The binder covered a mostly helical surface of an HPt domain-containing protein from Massilia, where methionines, small residues and aromatic rings lay among charged side chains and short loops.

Target sequence: MTRHDSLPPSPNTPQPAPLPEPIIDLEAGVERMMGNRALYLRVLARFRSDYRDAVAPIREALAAGEHNLARRLAHTIKGAAGMIDAPALHGAALALEDAVHGARDPAPLLQQLDAALAAVLRVLDGMDLTAPAAAPPTPVATGDARAQLRVMLDIGDGAALELVAAAQGELSGYLGEREYAVLRAAVSDFEYERALEVLDRSGRSGQE

Starting sequence of the 75-residue minibinder: ESLFRRLRRRFRPGERFYLAALVSVIRNAARTQGPQAPPDARRTLEEKVRFFDDYSPEARRLARELVEEIFEAAR

Co-folded model of the target and the binder:
Amino acid sequence: MTRHDSLPPSPNTPQPAPLPEPIIDLEAGVERMMGNRALYLRVLARFRSDYRDAVAPIREALAAGEHNLARRLAHTIKGAAGMIDAPALHGAALALEDAVHGARDPAPLLQQLDAALAAVLRVLDGMDLTAPAAAPPTPVATGDARAQLRVMLDIGDGAALELVAAAQGELSGYLGEREYAVLRAAVSDFEYERALEVLDRSGRSGQE
Amino acid sequence: ESLFRRLRRRFRPGERFYLAALVSVIRNAARTQGPQAPPDARRTLEEKVRFFDDYSPEARRLARELVEEIFEAAR
Repeated sequence: MTRHDSLPPSPNTPQPAPLPEPIIDLEAGVERMMGNRALYLRVLARFRSDYRDAVAPIREALAAGEHNLARRLAHTIKGAAGMIDAPALHGAALALEDAVHGARDPAPLLQQLDAALAAVLRVLDGMDLTAPAAAPPTPVATGDARAQLRVMLDIGDGAALELVAAAQGELSGYLGEREYAVLRAAVSDFEYERALEVLDRSGRSGQE
Repeated sequence: ESLFRRLRRRFRPGERFYLAALVSVIRNAARTQGPQAPPDARRTLEEKVRFFDDYSPEARRLARELVEEIFEAAR
């Protein structure tokens, strides 16, 4: 009879039962983006676009016996699911990746992955991912915005988007309005290689 | 060559958007929050890279070095 009393008293704060895991843990996602809700919504919007039909290539690769490809594709979904804080999708992608690596039957895990992705996409389709833009940045007179932007894009500095907005006059003066719009869209989408290509073309002479 | 570009080469095109977004938020946090830009930023990048690094221990090392570089530059 030892059912009492060798246990010390716990701290008196009641612990509620764990809540079911959300399909997308939006609070954790915003916190993981250091409170930057606008950036998190852009990440969610990009995920919705990129992964709309992401299971089909995996199914095709497995049917073709291309197991290394299937594993790489599952690995990419796993990483993206972790970035948006989608725990069930992350777990399903991990399980499929692991099963393909270990030569276990992937078919039931592919079905689980498909269901988990569909659930995430359904949540995203019901969201307003066009969150209001933050207040416009105060224009900054830089004089060398191209050089600063090139450095930011090279090192992955997200201040690039703020600089592009603040230096619109200077940059559109170099590029023209059309190419400035292409640059701004590319920076907003983290397409930094494309942004560098736009920036490195001769500014006003790029009409050819 | 920057640590960011070296790290990015370890990632597939479909992964690079999310890597860039995460690095960008860490740089912004280090710049704007100063001493309160915390170990959480370092841990967050390492956790996200762990999702990709089953096949690339080098990517994990580069991510750690990049976070250290970001915080040193913010000092």

All structures and outcomes here were computed by a predictive model, and none was measured.

The binder's first helix lay against target D154, I155 and E193. Its second ran across target V43, M83 and F190, and its third met target R32 and the stretch from H75 to M83. Mutation positions always refer to the binder, and each step was compared with the working design, the best variant up to that point.

Step 1 changed R to H at position 27 and D to R at position 40, and the prediction was a large improvement. Binder H27 kept the arginine's hydrogen bond to the target I155 backbone and its packing against I155 and D157. Binder D40 had made no steady contact, whereas R40 formed a salt bridge with target E31 and lay against M34. Putting a positive charge near that glutamate plausibly helped, though neither mutation was tested alone. Both were carried forward.

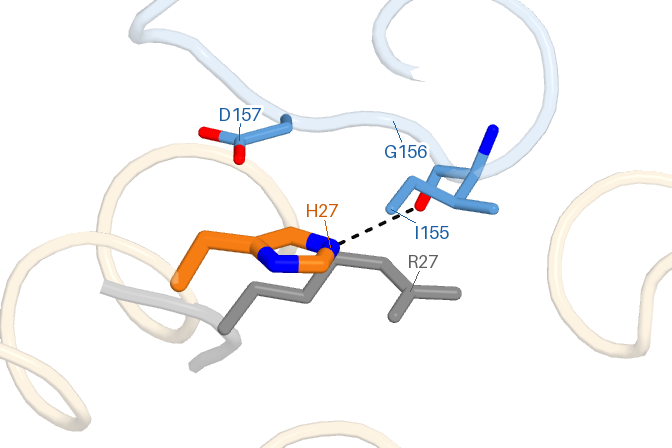
R to H at position 27 beside target I155, G156 and D157, with the old side chain gray, the new one orange and target residues blue. The close-ups each come from a single predicted structure, whose polar contacts are dashed; the text goes by what most predictions agree on, which may be fewer bonds.

In step 2, the binder carrying R to N at position 31 and K to W at position 48 underperformed the working design in predicted binding. Position 31 lost its salt bridge with target D157. The tryptophan still touched target M83 but gave up the lysine's salt bridge with D85 and hydrogen bonds to the G82 and M83 backbone. It may have been too bulky for the site, but its effect could not be separated from the asparagine's.

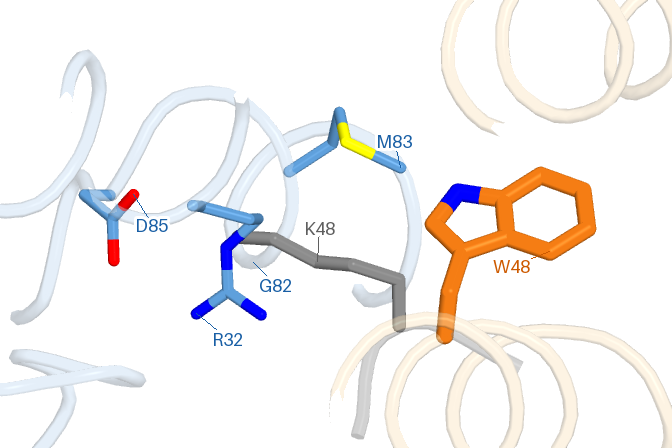
K to W at position 48, with target R32, G82, M83 and D85.

Step 3, V to A at position 25, had essentially no effect on modelled binding. The alanine still reached target M33 and M34 but no longer N36 or L39, suggesting that the valine's extra reach mattered little. The working design kept valine.

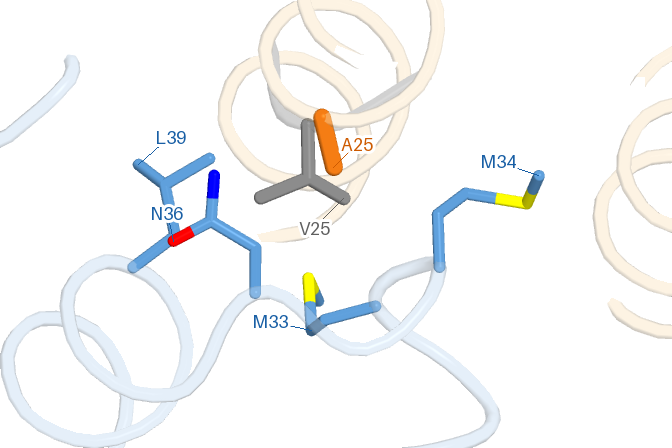
V to A at position 25, with target M33, M34, N36 and L39.

Step 4 combined F to N at position 4 with R to T at position 40, a predicted setback. Binder N4 hydrogen-bonded to the target D154 backbone and stayed against I155, but lacked the ring's contacts with G156 and Y192. Binder T40 only grazed target M34 and had no salt bridge with E31. Losing either the aromatic packing or the charge pair could have been responsible.

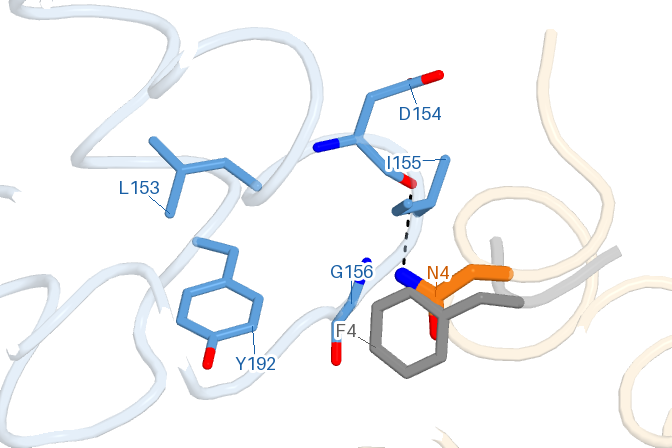
F to N at position 4, with target D154, I155, G156 and Y192.

With F to W at position 51, the step 5 variant roughly matched the working design in predicted binding and was not adopted. The larger ring stayed against target G82 and H90 and lost G79, so its added size brought no new partner.

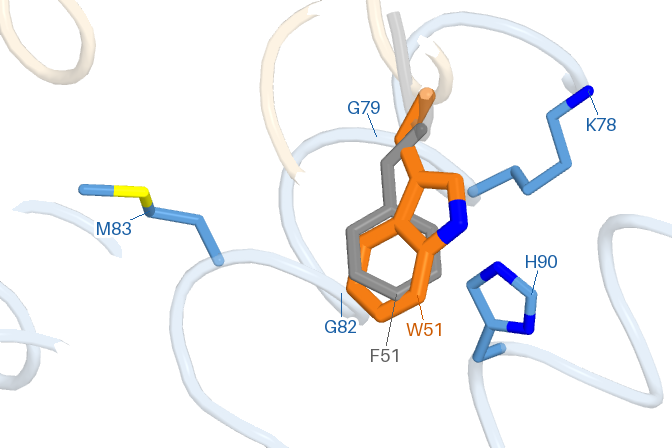
F to W at position 51, with target G79, G82 and H90.

Step 6, A to L at position 21 and Q to F at position 33, was computed to be unfavorable. The leucine kept target F190 and also reached M33 and V43. The phenylalanine, in a binder loop, lost the glutamine's hydrogen bond to the target M34 backbone and found no lasting replacement. Binder T44 and K48 also lost hydrogen bonds to the target backbone, so added bulk at position 21 may have shifted the fit.

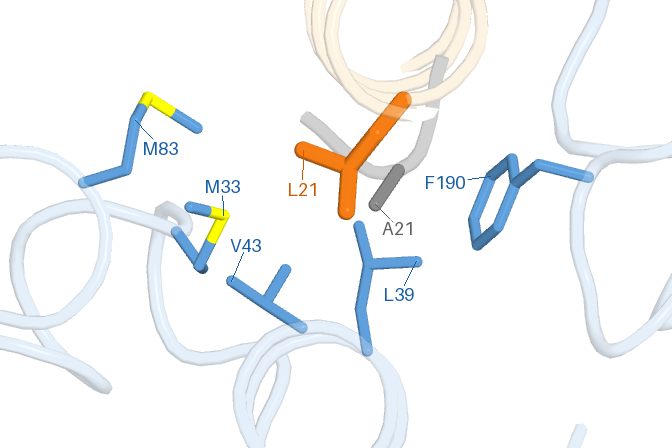
A to L at position 21, with target M33, V43 and F190.

Step 7 introduced A to R at position 21 and S to R at position 24, and the predicted result was a large setback. Binder A21 and S24 had both rested against target F190, with the serine hydrogen-bonding to Y192 and the G156 backbone. The variant could not be placed on the target with confidence, so its contacts were unknown. Long, charged side chains probably fitted poorly in this close, largely nonpolar space.

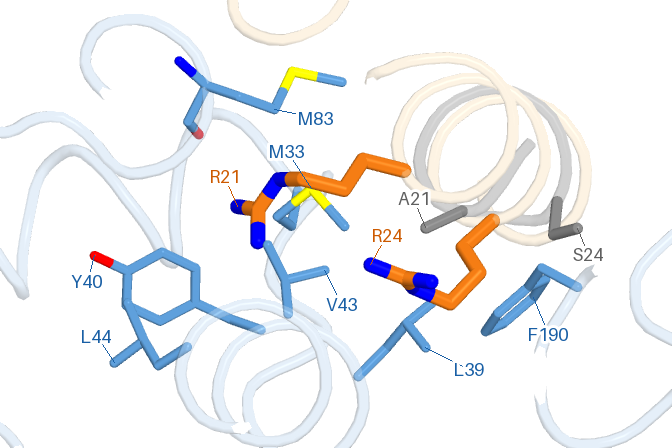
A to R at position 21 and S to R at position 24, laid onto the earlier design's pose, with target M33, L39, V43, M83 and F190.

In step 8, the binder carrying K to F at position 48 outperformed the working design in predicted binding. The phenylalanine lay against target M83, giving up the lysine's polar contacts but also removing a positive charge from beside target R32. A nonpolar ring seemed to suit this spot. Tryptophan had also touched M83 in step 2, so either its size or the accompanying mutation may have accounted for that result. Binder F48 was carried forward.

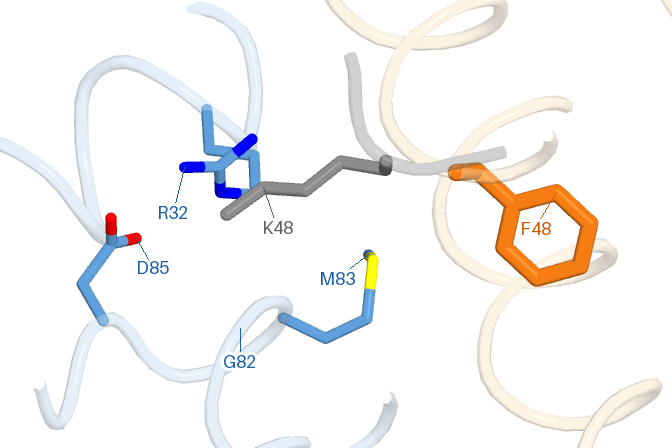
K to F at position 48, with target R32, G82, M83 and D85.

Step 9 paired V to A at position 25 with T to Q at position 44 and was favorable in the model. The alanine again kept only target M33 and M34. Binder T44 had hydrogen-bonded to the backbone of target R32, while the longer Q44 bonded to its side chain and packed against it. The neutral result of step 3 pointed to glutamine as the likelier cause, although that test had used an earlier working design. Both mutations were kept.

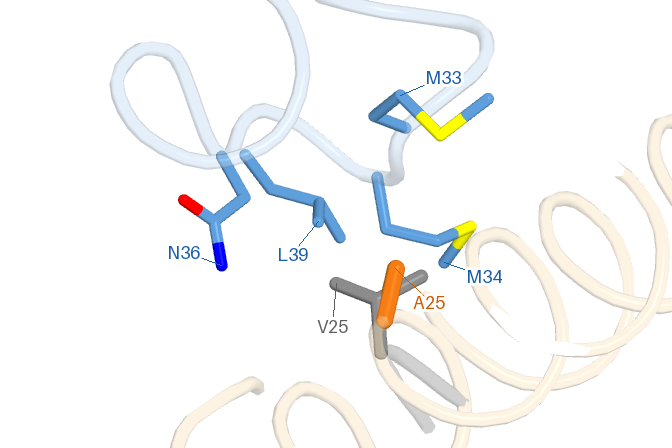
V to A at position 25, beside target M33, M34, N36 and L39.

Step 10, R to G at position 12 and Y to L at position 18, amounted to a neutral change in the prediction and was not kept. The glycine removed both packing and a possible repulsion with target R72. The leucine held target A80 and M83 but lost V43. Nearby, binder E15 gained a hydrogen bond to target T76 while binder F17 lost packing, so gains and losses may have cancelled.

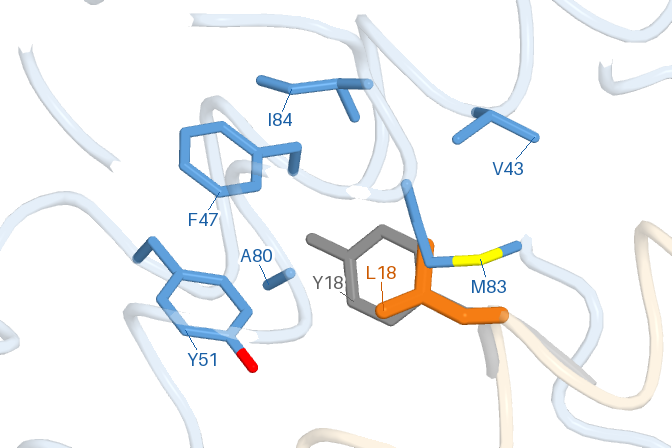
Y to L at position 18, with target V43, A80 and M83.

The step 11 variant, with Y to S at position 18 and H to F at position 27, fell below the working design in expected binding. Of the tyrosine's target partners, V43, A80 and M83, the serine retained only M83. Binder F27 lay along target I155, G156 and D157 but lacked the histidine's hydrogen bond to the I155 backbone. An underfilled nonpolar patch, the missing bond or both could explain the decline.

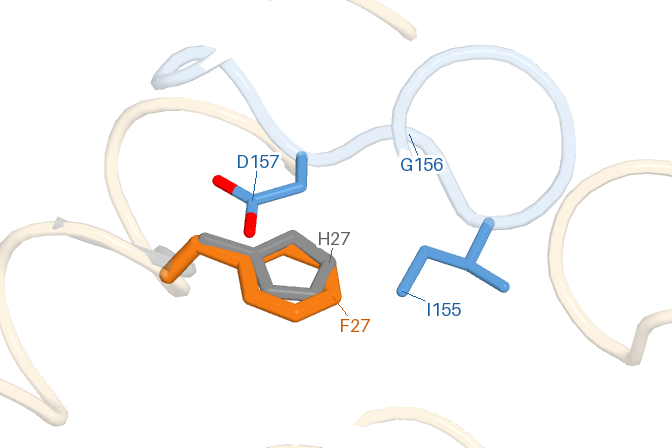
H to F at position 27, with target I155, G156 and D157.

Step 12, Y to M at position 18 and Q to S at position 44, was predicted to be strongly unfavorable. The methionine kept target A80 and M83, as the tolerated leucine had. The serine bonded to the backbone of target R32 instead of engaging its side chain, and binder R40 lost its salt bridge with target E31. This suggested a loosened hold by the third helix, though the methionine could not be ruled out.

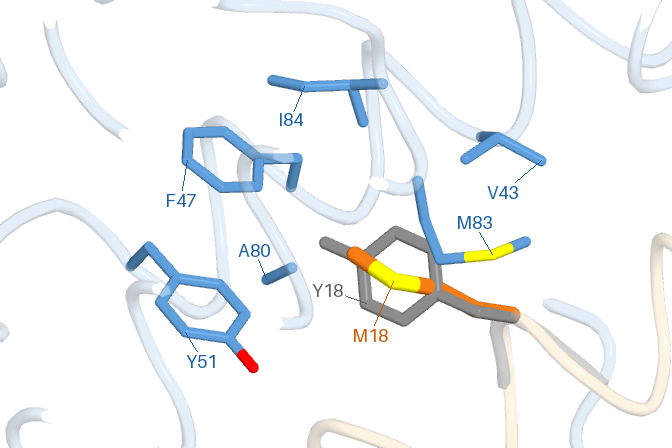
Y to M at position 18, with target V43, A80 and M83.

Step 13 changed S to G at position 2 and R to I at position 31, with a neutral predicted result. Binder G2 lost the serine's packing and hydrogen bond with target D154, and binder I31 lost the salt bridge with target D157. These contacts appeared dispensable, and the working design stayed as it was.

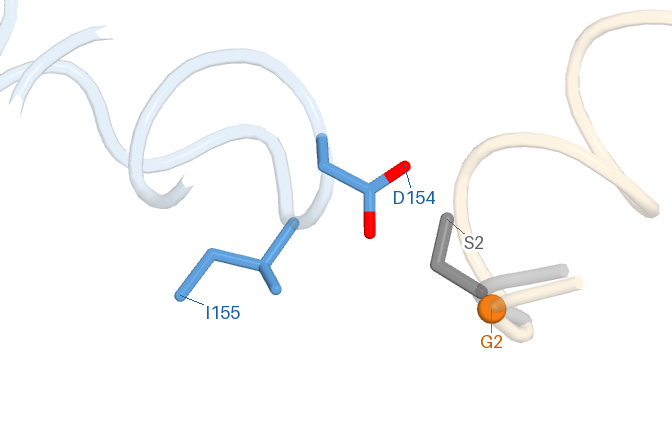
S to G at position 2, with target D154 and I155.

In step 14, the binder carrying V to A at position 23 and R to L at position 40 fell far short of the working design in modelled binding. The alanine only brushed target G156, where the valine had packed. The leucine lost both target E31 and M34, and a new salt bridge from binder R43 to target E31 evidently did not compensate. As in step 4, this was consistent with a role for binder R40 without isolating it.

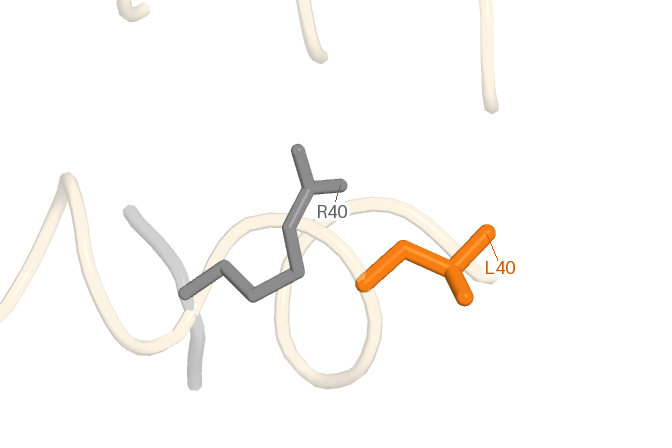
R to L at position 40, with the old binder laid onto the new pose and no target residue close enough to be drawn.

Step 15, R to E at position 40 and E to R at position 47, was unfavorable for predicted binding. Binder E40 still touched target M34 but now sat near the like-charged E31, and binder R47 sat near target R32. The swap preserved net charge while replacing salt bridges with likely repulsions, which suggested that charge placement mattered.

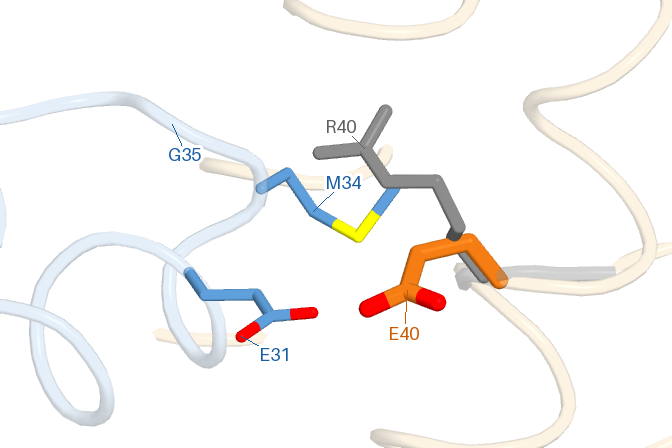
R to E at position 40, with target E31, M34 and G35.

The best design overall was the working design from step 9, which ranked far above the start and had a confidently predicted interface. It carried V to A at position 25, R to H at position 27, D to R at position 40, T to Q at position 44 and K to F at position 48.

Final sequence: ESLFRRLRRRFRPGERFYLAALVSAIHNAARTQGPQAPPRARRQLEEFVRFFDDYSPEARRLARELVEEIFEAAR

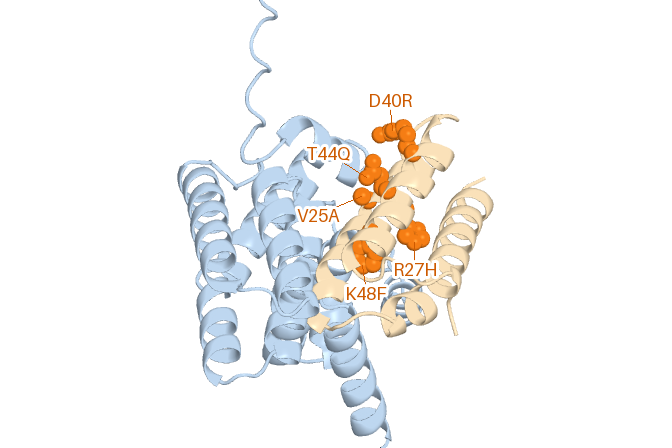
The whole final complex, with the target pale blue, the binder pale orange and the side chains that differ from the start as orange spheres.

The predictions favored a nonpolar center with matched polar groups around it. Binder Y18, L22, F48, F51 and F52 gathered around target M83, and phenylalanine at position 48 was the only gain isolated by a single mutation. Tryptophan was tolerated at position 51, as was leucine at position 18 in a paired change. Small side chains suited positions 21 and 24 against target F190, and either alanine or valine served at position 25.

Around that center, where the evidence came from paired mutations, the favored designs set binder R40 against target E31, binder Q44 and E47 against target R32, and an aromatic F4 and a hydrogen-bonding H27 from the binder against target I155. The contacts at positions 2 and 31 seemed optional. The predictions argued against bulk or charge at positions 21 and 24, serine at position 18 or 44, removing the arginine at position 40, and placing like charges opposite target E31 and R32.